# Minibinder mutations against a gammaproteobacterial SCP2 domain

An arginine on a loop stood out at the edge of this binding site, a positive charge beside a largely hydrophobic stretch of helices. The target was an SCP2 domain-containing protein from Gammaproteobacteria, and the binder was a 94-residue minibinder. All structures and binding outcomes here were computed, with no laboratory measurement of affinity behind them.

Target sequence: MDITLLLNTWQEALKDRFRSGFLPIEDTIFQFQFEAQAEAPLFLTANQQAFALFPGTHQVPTLTLFVSDHATALRLLTGEEDGMTAFMAGSYRADGNIILSQLLLYVFQQPALLQTQEVID

Starting binder: MKKYRMEITILVKDEDFLEVAYKASKFLRDVIDRFEGKIGIAVKIEQVGKGEKEVHLIFYSDDKSVLEKIKDLFKEYFKNFKGAIKKTVKISPN

The arginine was target R19, which formed salt bridges with binder D33 and E36. The binder's first helix lay across target M84, F87, M88, I98, I99, Q102, L103 and Y106, while its second strand met target N97, I99 and L103. Each variant was made from, and compared with, the best design up to that point, called the parent. Mutations always refer to the binder.

## A24Y/S25L/I32F/R34Y

These four mutations in the first helix were together predicted to weaken binding greatly. Binder Y24 lost the alanine's contact with target I99. L25 reached target M84 but gave up the serine's backbone hydrogen bond to target Y106, and F32 no longer touched target L103. Binder Y34 found new partners in target Q117 and I120, while binder E36 and G37 lost their hydrogen bonds to target G21. The added bulk may have pried that loop away, but no single mutation could be blamed.

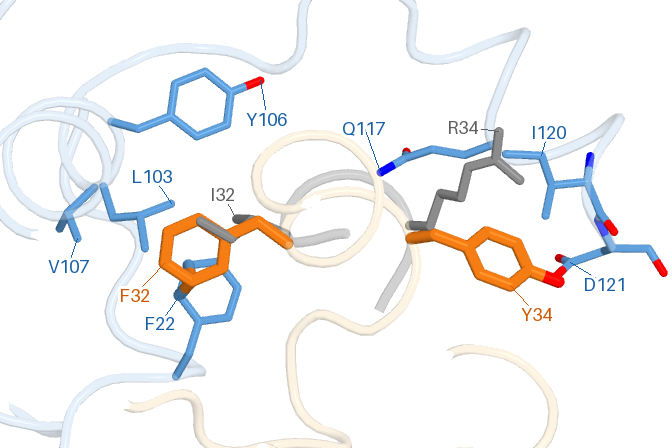
I32F and R34Y near target F22, L103, Y106, Q117 and I120, with old side chains in gray, new ones in orange and target residues in blue. These views use one predicted model apiece and draw its polar contacts as dashes; the discussion ignores those that don't recur across predictions.

## R29V

The predicted effect of R29V was positive. The arginine, in the first helix, had hydrogen-bonded to target Q109 and the backbone of Q110, but it also sat close to the like charge of target R19. Valine kept the contact with target Y106 and added target F22. The binder shifted, bringing its L28 onto target L103 and its I41 onto target L23. Removing the repulsion and placing a compact hydrophobic group against the aromatic rings probably outweighed the lost hydrogen bonds. This variant became the parent.

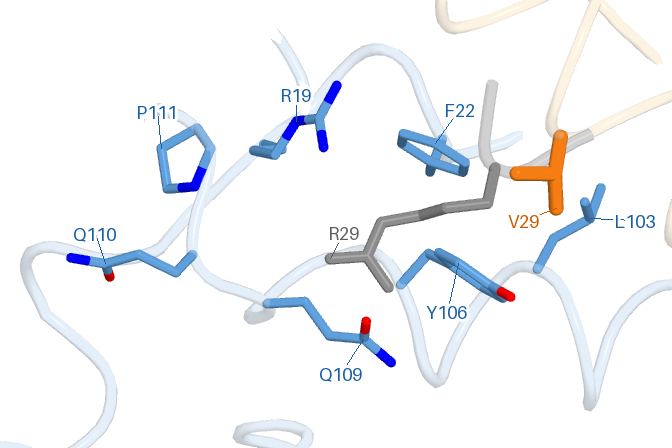
R29V with target R19, F22, Y106, Q109 and Q110.

## L28V

Shortening the neighboring helix residue with L28V was predicted to weaken binding sharply. Valine still touched target L103, but the binder moved. Its I32 and D33 engaged target Y106, its V29 left target F22, and its I41 lost both the contact with target L23 and a backbone hydrogen bond to target I25. A shorter side chain may have been able to reach L103 only at the expense of the strand's position.

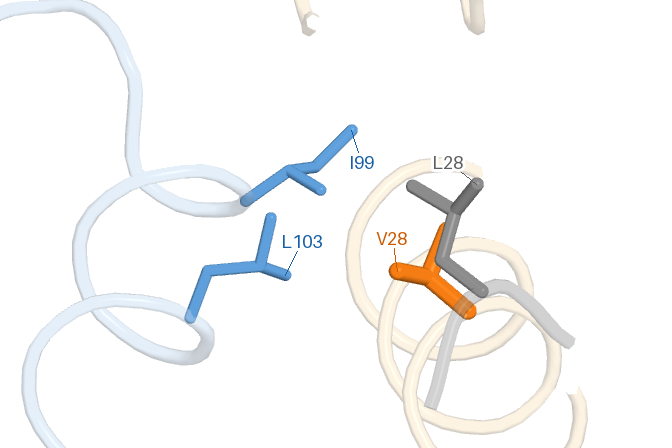
L28V with target I99 and L103.

## V29P

V29P had a negative predicted effect. Proline retained target Y106 but not F22, and the binder shifted again, separating its L28 from target L103 and its I41 from target L23. Proline lacks the amide hydrogen needed for helical hydrogen bonding, so a distorted helix was a plausible cause.

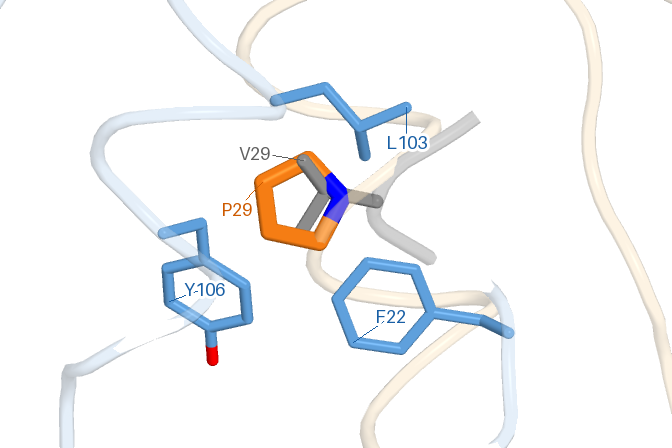
V29P with target F22, L103 and Y106.

## A24W

Tryptophan in place of A24 was predicted to weaken binding. In the parent, this helix alanine only grazed target I99, and the much larger ring did no more. The contacts did not explain the decline.

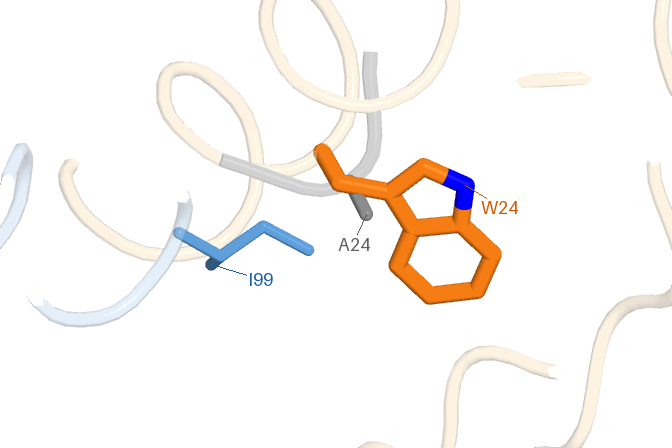
A24W beside target I99.

## A21S/A24Y

The predicted effect of A21S/A24Y was strongly negative. Binder A21 had rested against target I98 and I99, whereas serine kept only I98. Binder Y24 did pack against target I99, but binder I32 lost target L103. A hydroxyl facing the isoleucines may have been unfavorable, or the tyrosine may have crowded the helix, and this variant could not separate the two.

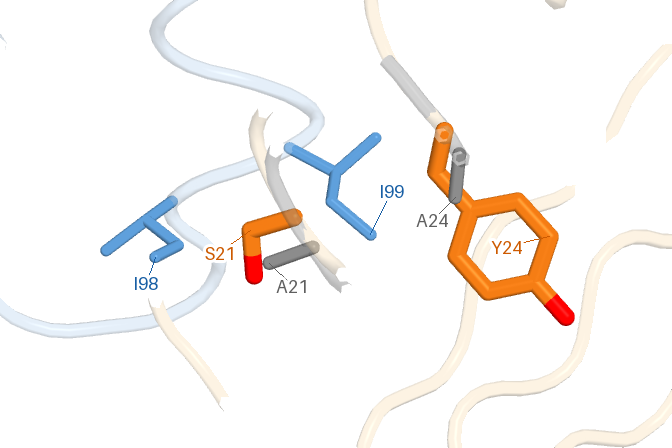
A21S and A24Y with target I98 and I99.

## A24G

Removing the side chain with A24G was also predicted to weaken binding. The light touch on target I99 disappeared, as did the contact between binder A21 and target I98. Since both larger and smaller residues had fared worse, alanine probably suited position 24 by supporting the helix while taking up little room.

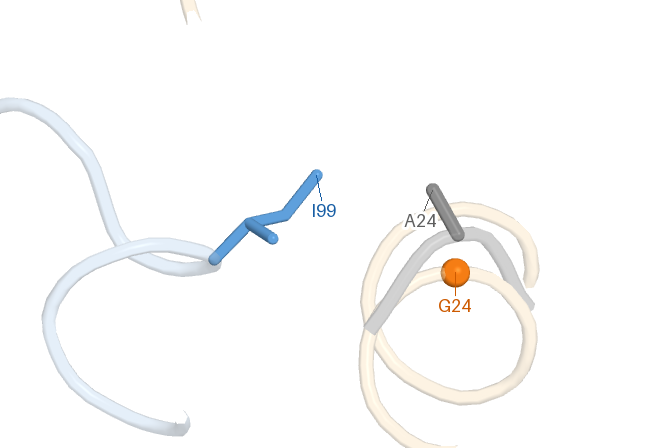
A24G beside target I99.

## L28W/I41L

L28W/I41L had a large negative predicted effect. The complex could not be modelled with confidence, so no new contacts could be assigned. In the parent, binder L28 had met target L103, and binder I41 had lain along target L23 and I25. Tryptophan may have been too large for its space, though the change in the strand could also have contributed.

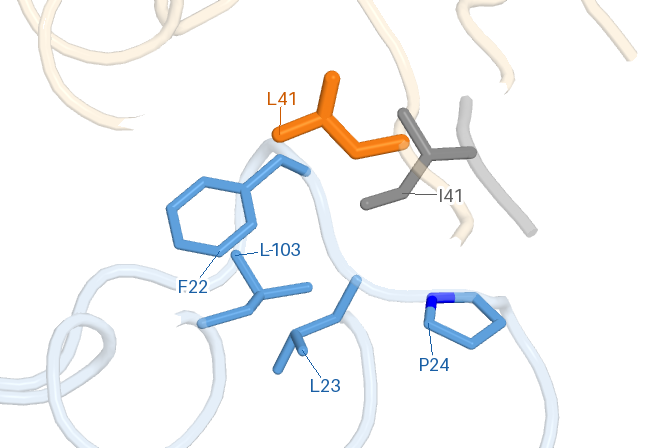
I41L with target F22, L23, P24 and L103.

## F17Y

F17Y, near the start of the first helix, was predicted to strengthen binding. Tyrosine preserved the phenylalanine's packing against target I98 and added hydrogen bonds to the backbone of target G96 and I98. Binder A24 settled onto target I99, although binder I32 and I45 lost target L103 and I99, respectively. The hydroxyl probably helped by satisfying backbone polar groups at the rim of the hydrophobic patch. The mutation was carried forward.

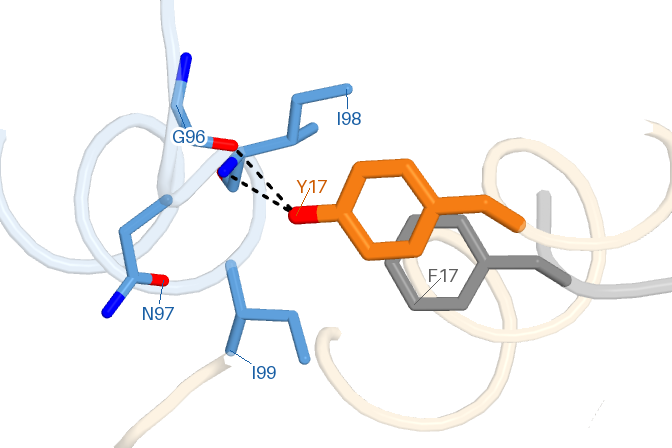
F17Y with target G96, N97, I98 and I99.

## V29H

For V29H, the predicted effect was strongly negative. Histidine stayed against target Y106 and hydrogen-bonded to the backbone of target Q102, but it lost target F22. As with proline, binder L28 left target L103 and binder I41 left target L23. The strand also traded its backbone hydrogen bond with target I25 for one with target F22. Among the residues tried at position 29, only valine touched both aromatic rings, which may explain its advantage.

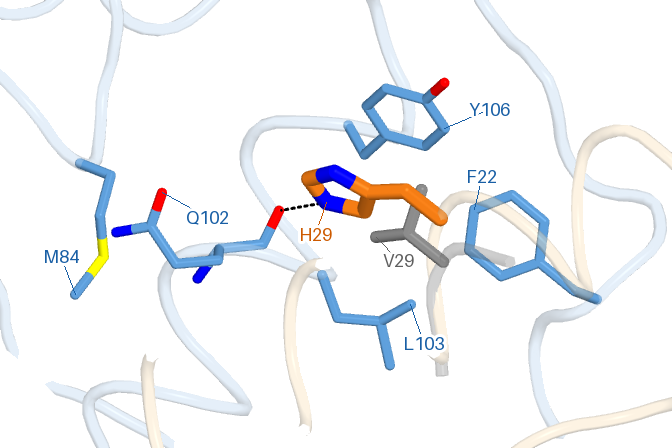
V29H with target F22, Q102, L103 and Y106.

## E15K/S25T/I41F/A42T

Together, E15K/S25T/I41F/A42T were predicted to strengthen binding. The clearest changes were in the second strand. Binder F41 kept the isoleucine's contact with target L23 and its backbone bond to I25, and extended to target F22, P24 and L103. Binder T42 hydrogen-bonded to target E26, where alanine had merely brushed target P24. In the helix, binder T25 met target Q102 as serine had, and position 15 remained out of contact. A ring bridging the target's loop and helix was a plausible source of the gain, but no mutation was tested alone. All four entered the parent.

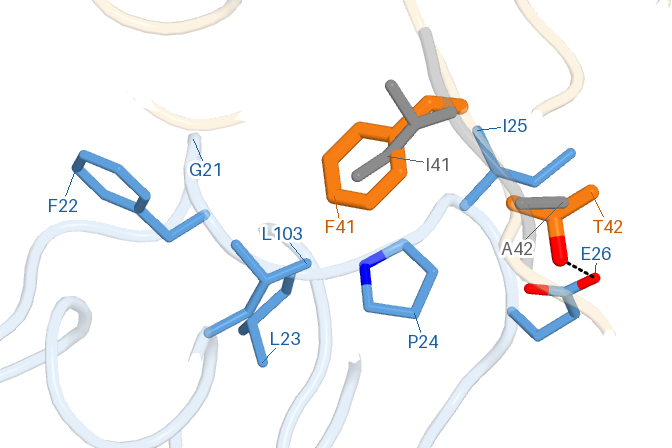
I41F and A42T with target F22, L23, P24, I25, E26 and L103.

## I32V

I32V was predicted to leave binding essentially unchanged. Both side chains packed against target G21 and F22 from the far end of the helix, suggesting that isoleucine's extra carbon added little. The parent kept I32.

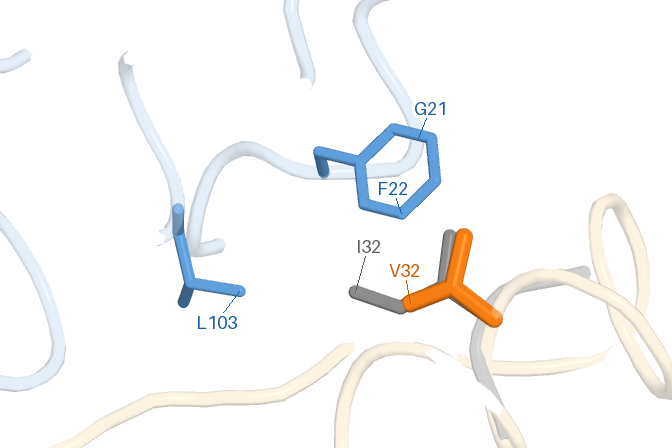
I32V with target G21, F22 and L103.

## Y22F/K82R

The pair Y22F/K82R had a positive predicted effect. The binder's helix residue Y22 had touched only target M84, whereas phenylalanine also reached target F87, M88, I98 and Q102. Without its hydroxyl, the ring could presumably sit deeper in this mostly nonpolar pocket. Binder position 82, in a loop, made no lasting contact with either side chain, so Y22F was the likelier contributor, though it was not isolated. Both mutations were retained.

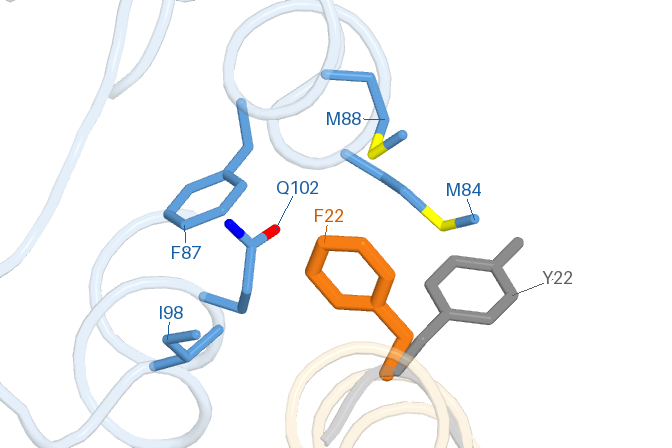
Y22F with target M84, F87, M88, I98 and Q102.

## V43H

In the second strand, V43H was predicted to weaken binding substantially. Valine had packed against target I99 while its backbone hydrogen-bonded to target N97. Histidine still touched I99, added target L100 and bonded to N97, but the bond from its backbone was gone. Binder A21 also lost target I99, and binder I45 lost target N97. A larger, polar ring probably fitted poorly against these aliphatic side chains.

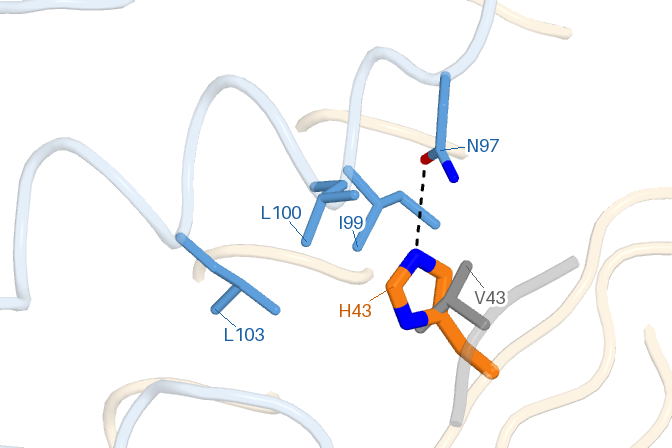
V43H with target N97, I99, L100 and L103.

## L28M/D33N

The predicted effect of L28M/D33N was neutral. Binder M28 met target L103 as leucine had, and binder N33 replaced the salt bridge to target R19 with a hydrogen bond. Unless the two effects cancelled, both helix positions tolerated a close substitute. Neither mutation was adopted.

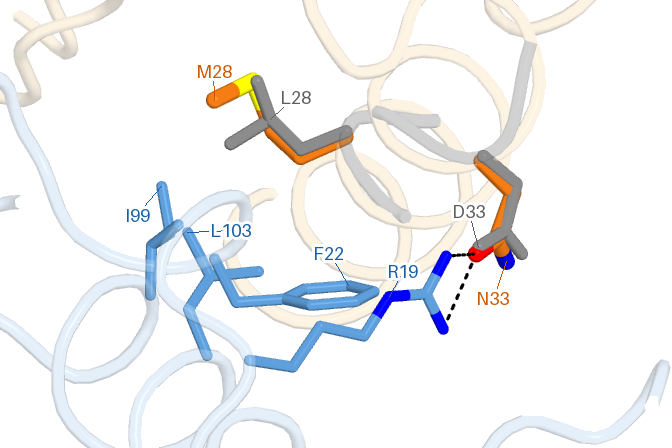
D33N and L28M with target R19, F22, I99 and L103.

## V20L

V20L made no appreciable difference to predicted binding, and the parent stayed as it was. Neither side chain at this helix position contacted the target steadily. Binder A21 lost target I99 and binder V43 lost its backbone bond to target N97, so those same losses were probably not the whole explanation for the V43H result.

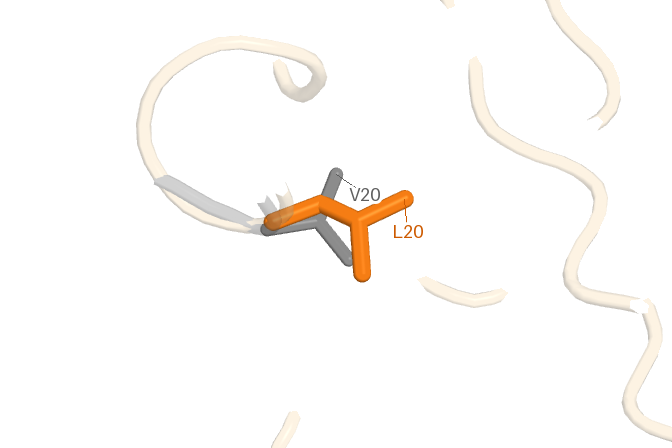
V20L, with no target residue near enough to be drawn.

## The resulting design

The best design overall was the Y22F/K82R variant, which carried E15K/F17Y/Y22F/S25T/R29V/I41F/A42T/K82R relative to the start. It was predicted to bind far more strongly than the starting binder, and its interface was modelled with confidence.

Final binder: MKKYRMEITILVKDKDYLEVAFKATKFLVDVIDRFEGKIGFTVKIEQVGKGEKEVHLIFYSDDKSVLEKIKDLFKEYFKNFRGAIKKTVKISPN

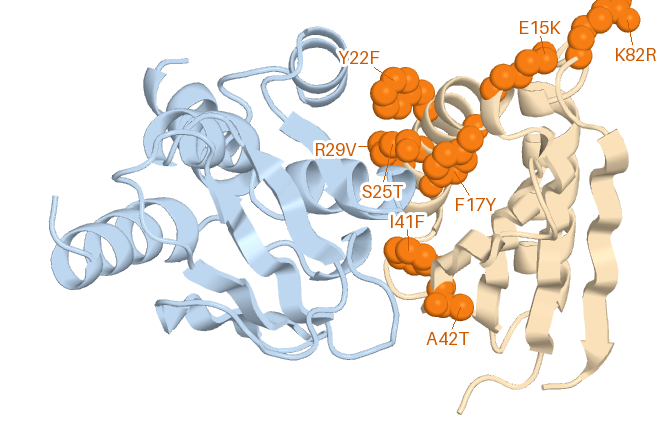
The whole final complex, with the target in pale blue, the binder in pale orange and side chains that differ from the start as orange spheres.

## What the predictions favored

The predictions favored a closely fitted hydrophobic face on the binder's first helix. Phenylalanine at binder position 22 and leucine at 18 covered the patch around target F87, M88 and I98. Alanines at 21 and 24 suited the approach to target I99, leucine or methionine at 28 reached target L103, and valine at 29 met target F22 and Y106. Isoleucine or valine served at 32. In the binder's strand, the favored design had phenylalanine at 41, spanning target L23 and L103, and valine at 43 against target I99.

Polar groups were favored at the rim: binder Y17 at the backbone of target G96 and I98, binder T42 at target E26, and binder D33 and E36 at target R19, with asparagine apparently tolerated at 33. The support for binder F22, F41 and T42 came only from combined mutations.

The predictions argued against arginine, proline or histidine at binder position 29, valine and possibly tryptophan at 28, glycine or large rings at 24, and histidine at 43. Extra hydrogen bonds did not make up for disturbed packing, and the favored designs kept the helix and strand seated on the target together.